# A nanobody on the helical face of a DUF5753 domain-containing protein

## The covered surface and the two loops

The surface covered here is built mostly from helices of a DUF5753 domain-containing protein from Streptomycetaceae. One side presents target residues V89, D93, H94, M96 and V97, with M180, E181 and A184 close by; the other presents P28, E29, A32, K48 and E52. It mixes greasy patches with charges of both signs. The binder is a nanobody, and its residues, like the target's, are numbered sequentially along the chain shown.

Target sequence: MPYISLEESASGVTDYSCTFLMGLLQTPEYAAAVMRASFPRETEDQIKERVELRMRRQAVLERDDPPLLWVIVHEAVLRTAVGGAAVMVGQIDHLMVLMQSPHVTLQVLPYKAGAAPSHLPFTLLALDGKPHAVYAETPTHGGQVDKTPSVVASAVNMFDRLRMAACSEEESLVLIRKIMEDHAK

Starting binder sequence: QVQLVESGGGSVQPGESLRLSCQASGRLFRFATMAWYRQAPGKQRELVARIYRSDFAAYGDSAWGRFTISRDNTRNTVYLQMTSLNVEDTAVYYCNGEKPRRYIYDEDYAYWGRGTQVTVSS

In the starting model, CDR2 of the binder covers the first side through Y52, R53, S54 and F56, while CDR3 covers the second through R101, Y103, I104 and Y105, with R102 reaching E62. Structures and outcomes alike are computed, not measured: the effect of each mutation is inferred from how favorably a structure prediction model rates the interface.

## CDR3 beside E29, K48 and E62

For R53K + R102E + Y105R, the model expects binding to fall sharply. In the starting design, R53 forms a salt bridge with target D93, hydrogen-bonds to H94 and packs against V97; R102 pairs with E62, and Y105 lies against K48. The variant has no reliably predicted pose, so its new contacts cannot be read. Charge may be part of the reason, since E102 would face the like charge of E62, and R105 that of K48. The starting design remains the reference.

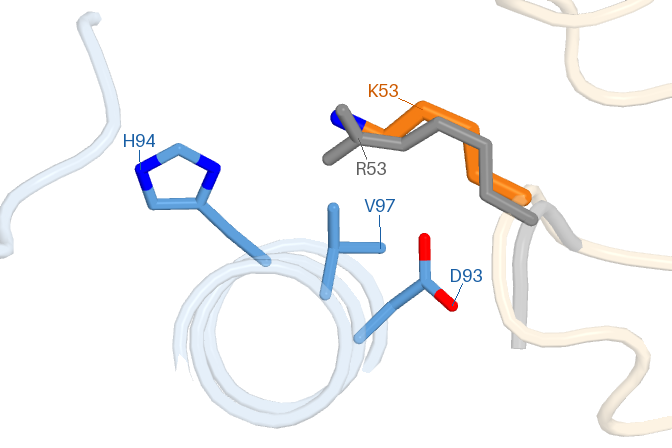
R53K in CDR2 near target residues D93, H94 and V97, with the old side chain gray, the new one orange and the target blue. The close-ups each come from a single predicted structure, whose polar contacts are dashed; the discussion ignores those that don't recur across predictions.

Per the model, F29S + R101G probably enhances recognition of the target, and the variant becomes the best design so far. Residue 29, in CDR1, has no steady target contact before or after. R101 gives up its salt bridge with E29, and G101 only grazes P28 and E29. The pose shifts: the backbone of R102 now hydrogen-bonds to E29 and Y103 packs on A32 and R36, while R53 loses its salt bridge with D93 and its bond to H94, and R102 loses E62. These contacts do not clearly explain the predicted gain, and the two mutations are not separated.

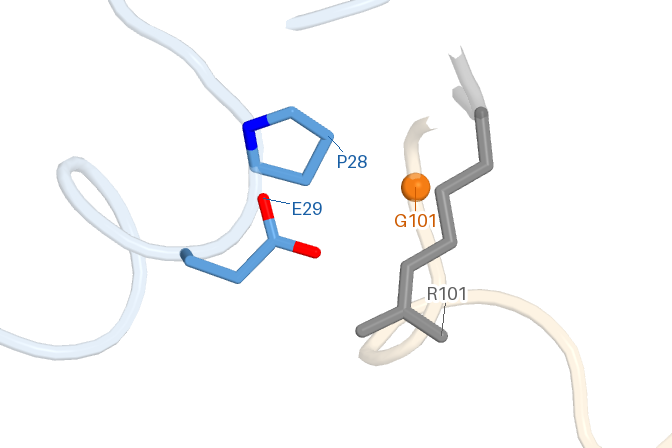
R101G in CDR3 near target residues P28 and E29.

G101M + Y103G + D106E is predicted to be unfavorable for binding, by a plain margin. M101 gains packing on P28. Y103 had packed on E29, A32, R36, I47, K48 and V51, with its side chain bonded to the backbone of K48; G103 makes no steady contact. D106 had a salt bridge with K48, which E106 loses despite keeping the charge. The R102 backbone bond to E29 and the packing of I104 on P28 also go. Glycine has no side chain to replace the tyrosine's broad contact, a likely contributor, though the three changes came together. The F29S + R101G design is kept.

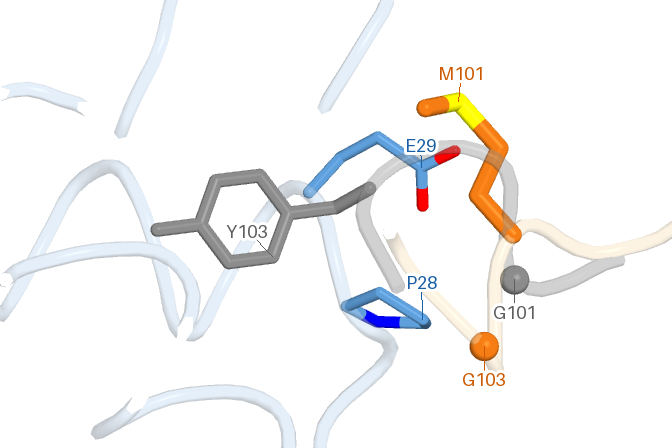
G101M and Y103G in CDR3, with target residues P28 and E29.

## CDR2 over V89, D93 and M180

For S54H + F56Y, the model expects binding to fall sharply. S54 hydrogen-bonds to D93 through its backbone, makes a further hydrogen bond to D93 and packs on M96. F56 sits against V89, M180, E181 and A184. No dependable pose is predicted for the variant, so the fate of these contacts is unknown. Histidine is much bulkier than serine and may not fit the same space. The best design so far is unchanged.

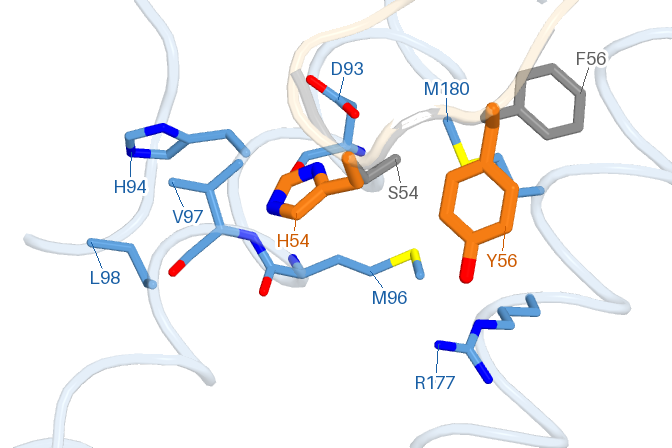
S54H and F56Y in CDR2, with target residues including D93, M96 and M180.

Per the model, Y52H + R53S + F56P probably impairs recognition of the target, and severely. Y52 packs on V89 and D93; R53 bonds to D93 through its backbone and packs on V97; F56 covers V89, M180, E181 and A184. Again the variant's pose is too uncertain to compare. All three replacements are smaller than the residues they displace, which plausibly leaves less surface to cover the target. None of them is carried forward.

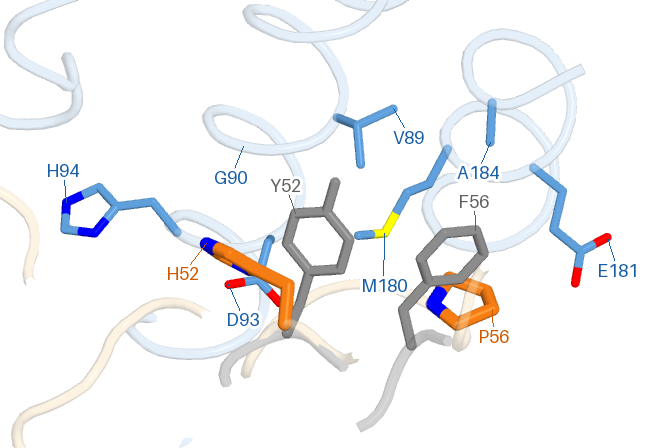
Y52H and F56P in CDR2, with target residues including V89, D93, M180 and A184.

## The CDR3 tip and the edge of CDR2

P100Y is predicted to be favorable for binding, and it joins the best design so far. P100 has no steady contact, whereas Y100 packs on target residues T27 and P28. Y52 also gains G90, and I104 gains E29 and A32. In exchange, the R102 backbone bond to E29 disappears, as does the packing of Y103 on A32 and R36. Since this mutation stands alone, the predicted gain belongs to it, probably because the large aromatic ring offers P28 more surface than proline does.

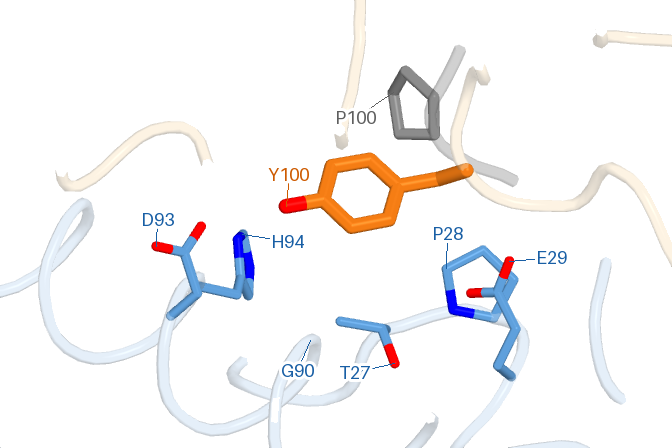
P100Y in CDR3, with target residues including T27, P28 and E29.

For D55G + A58M + Y103F, the model expects binding to rise, and all three mutations are carried forward. Position 55 touches nothing steadily before or after. A58 is also without contact, but M58 packs on A184. Y103, idle in the preceding pose, becomes F103, which just reaches R36. Binder D106 is also no longer close to the like charge of target D45. Methionine's longer nonpolar side chain may help at A184, but no variant isolates its share.

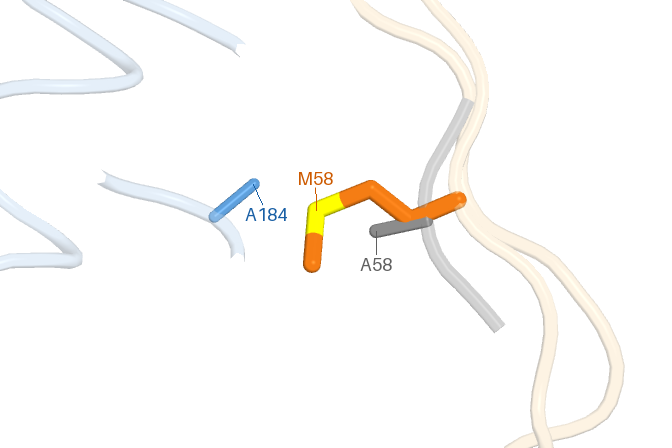
A58M in CDR2 near target residue A184.

Per the model, R53P + F56G probably impairs recognition of the target by a wide margin. R53 now bonds to D93 through its backbone, hydrogen-bonds to H94 and packs on V97, while F56 still covers V89, M180, E181 and A184. The variant has no trustworthy pose. Glycine offers no side chain to cover F56's patch, a probable part of the loss. The best design so far stands.

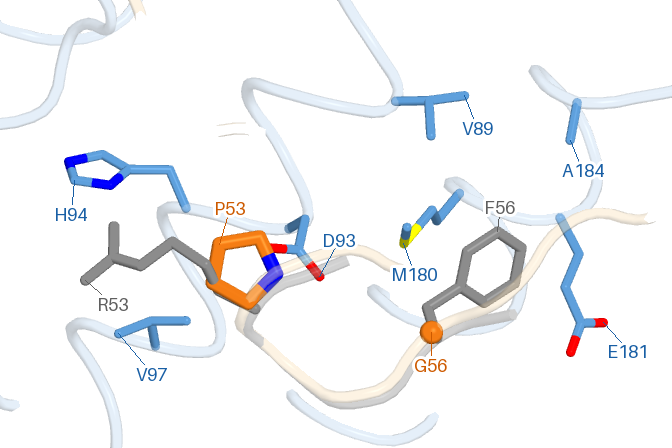
R53P and F56G in CDR2, with target residues including V89, D93, V97 and M180.

## Both loops between P28 and V97

R30S + Y100P + F103Y is predicted to be strongly unfavorable for binding. Residue 30, in CDR1, has no steady contact either way. P100 loses T27 and P28. Y103, by contrast, packs on A32, R36, I47, K48 and V51 and hydrogen-bonds to E44, and I104 gains P28. Y52 loses G90, and Y105 loses K48 and V51. The new contacts evidently do not compensate in the model; the lost aromatic surface at position 100 may matter more. The variant is set aside.

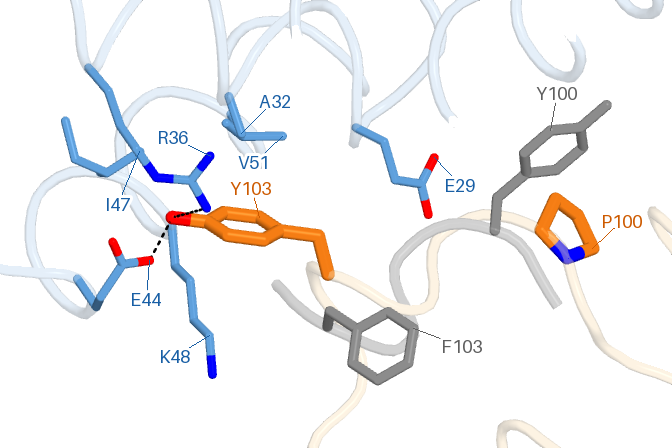
Y100P and F103Y in CDR3, with target residues including E29, R36, E44 and K48.

For R53L + Y100P, the model expects binding to fall sharply. L53 keeps the backbone bond to D93 but loses H94 and V97. P100 merely brushes E29 in place of Y100's packing on T27 and P28. F103 gains A32, R36 and I47, while Y52 loses G90 and Y105 loses P28 and V51. Leucine's nonpolar side chain cannot replace arginine's hydrogen bond to H94, which may contribute. Neither mutation is kept.

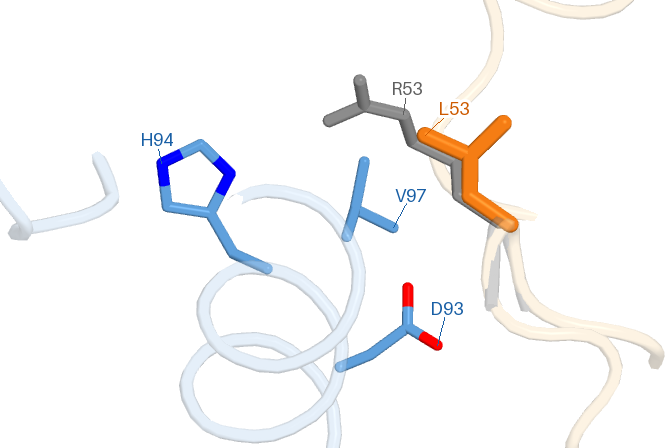
R53L in CDR2 near target residues D93, H94 and V97.

Per the model, Y52R + R53S + Y105T probably impairs recognition of the target, again severely. Y52 packs on V89, G90 and D93; R53 holds D93, H94 and V97; Y105 packs on P28, K48, V51 and E52. With no settled pose for the variant, the replacements' contacts are unknown. Two aromatic rings are removed at once, a likely weakness on a surface they cover so broadly. The best design so far persists.

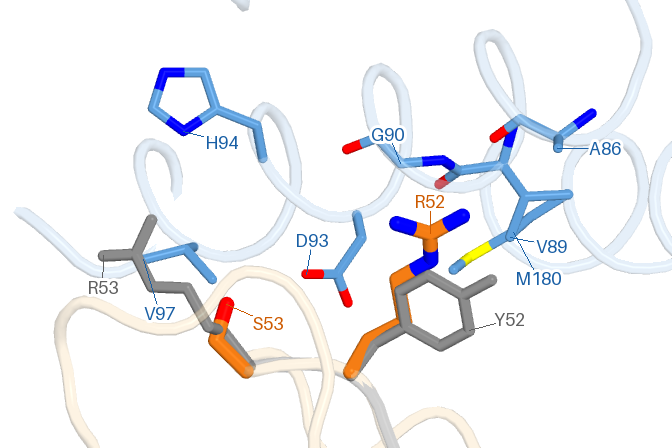
Y52R and R53S in CDR2, with target residues including V89, D93, H94 and V97.

D106Y is predicted to be unfavorable for binding, by a plain margin. The salt bridge between binder D106 and target K48 gives way to a hydrogen bond from Y106 to K48. F103 gains A32, K48 and V51, but I104 loses V51 and Y105 loses P28 and K48. Tyrosine lacks the negative charge that suits K48, which probably counts against it. D106 is retained.

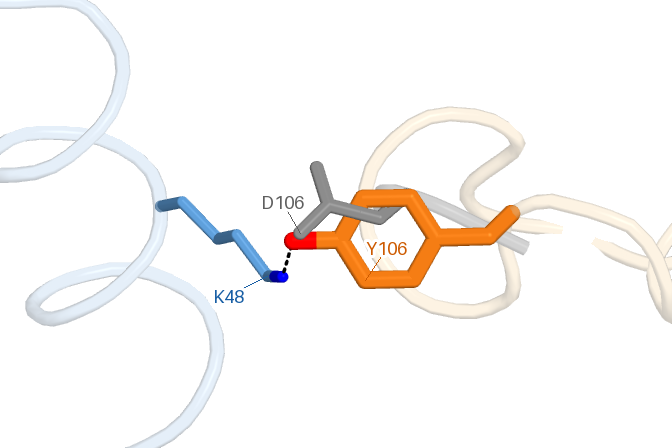
D106Y in CDR3 near target residue K48.

## Y52 beside V89, G90 and D93

For Y52N, the model expects binding to fall sharply. Y52 packs on V89, G90 and D93, and the variant yields no pose firm enough to show what N52 does instead. Asparagine is smaller and has no ring, so it probably covers this patch poorly. Y52 stays.

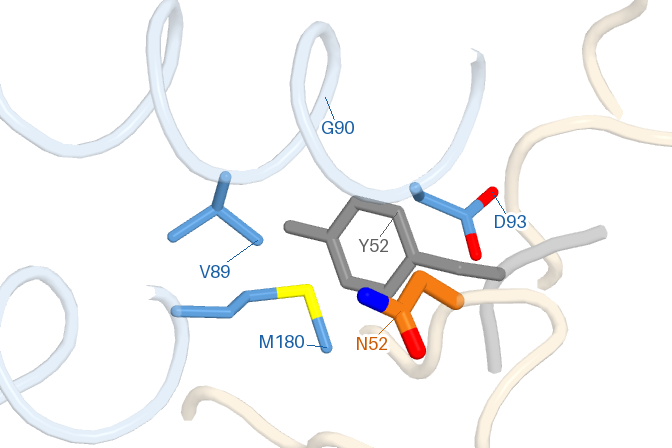
Y52N in CDR2, with target residues V89, G90, D93 and M180.

Per the model, Y52K probably impairs recognition of the target, also by a large margin. The same packing on V89, G90 and D93 is at stake, and the pose is again unresolved. Lysine's positive charge might seem suited to D93, but it brings no aromatic surface, which is the likelier need here. The best design so far keeps its tyrosine.

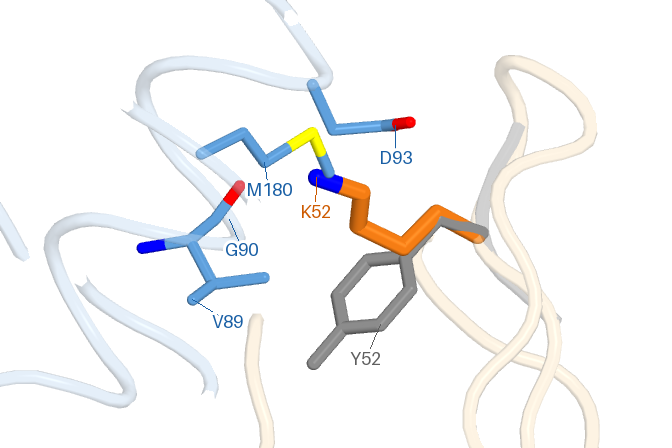
Y52K in CDR2, with target residues V89, G90, D93 and M180.

## From A184 across to V51

M58L + Y100A + A110D is predicted to be strongly unfavorable for binding. L58 has only a marginal touch on A184, and A100 loses T27 and P28. Position 110 has no steady contact before or after. The pose shifts, so that R102 packs on M55 and I104 on P28, but the G101 backbone bond to E29 and the packing of Y105 on P28 are lost. Alanine is probably too small to do Y100's work. The three mutations are not adopted.

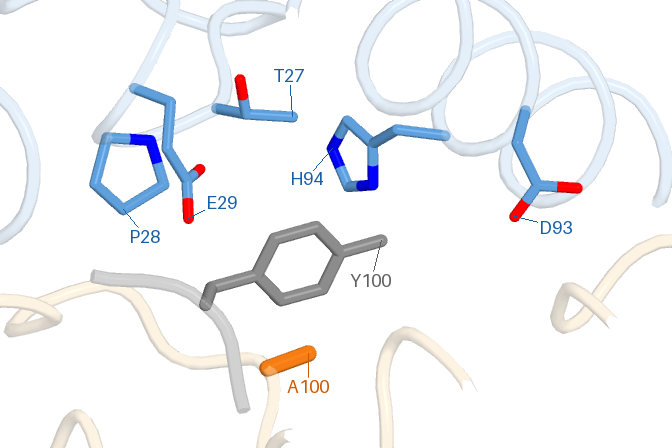
Y100A in CDR3, with target residues including T27, P28 and E29.

For F56Y + I104E + Y105L, the model expects binding to fall sharply. Y56 keeps M180, E181 and A184 but loses V89. E104 loses I104's packing on A32 and V51, and L105 trades P28, K48, V51 and E52 for a faint touch on D45. F103 gains A32, K48 and V51. A charged glutamate suits nonpolar A32 and V51 poorly, a probable factor among the three changes.

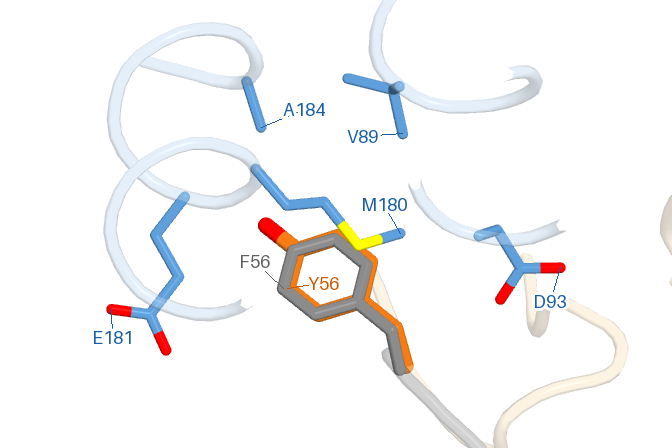
F56Y in CDR2, with target residues V89, D93, M180, E181 and A184.

The best design overall is therefore the one reached with D55G + A58M + Y103F, which also carries F29S, R101G and P100Y. Its predicted improvement over the starting design is large, and its interface is modelled with confidence.

Final binder sequence: QVQLVESGGGSVQPGESLRLSCQASGRLSRFATMAWYRQAPGKQRELVARIYRSGFAMYGDSAWGRFTISRDNTRNTVYLQMTSLNVEDTAVYYCNGEKYGRFIYDEDYAYWGRGTQVTVSS

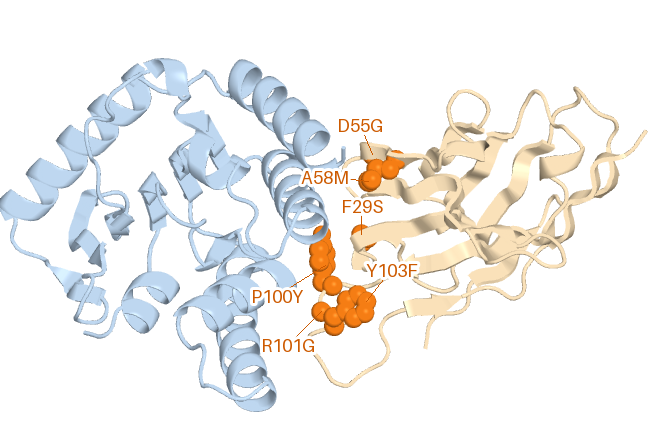
The whole final complex, with the target pale blue, the binder pale orange and the side chains that differ from the start shown as orange spheres.

## What this target wants from a binder

The predictions favor an aromatic, specifically tyrosine, at binder position 52, against V89, G90 and D93: asparagine and lysine each fail there alone, and histidine and arginine fare no better in combinations. They also favor keeping R53, S54 and F56 over D93, H94, V97 and the M180 to A184 patch, though replacements there were only tried in groups. A nonpolar side chain long enough to reach A184, such as M58, looks useful but is unproven on its own.

In CDR3, the clearest predicted preference is a large aromatic at position 100 against T27 and P28. Nonpolar I104 suits A32 and V51, and Y105 spans P28 to E52; their replacements also came in groups. An acid at position 106 suits K48, but the charge alone may not suffice, since glutamate loses the salt bridge in its one grouped test. G101 and F103 belong to the best design, yet their separate contributions remain unknown.

What the predictions advise against is shrinking the aromatic contacts, placing charge on the nonpolar patches, or setting like charges against E62 and K48. They also caution that new contacts elsewhere, such as those repeatedly gained by residue 103, need not make up for losing these anchors.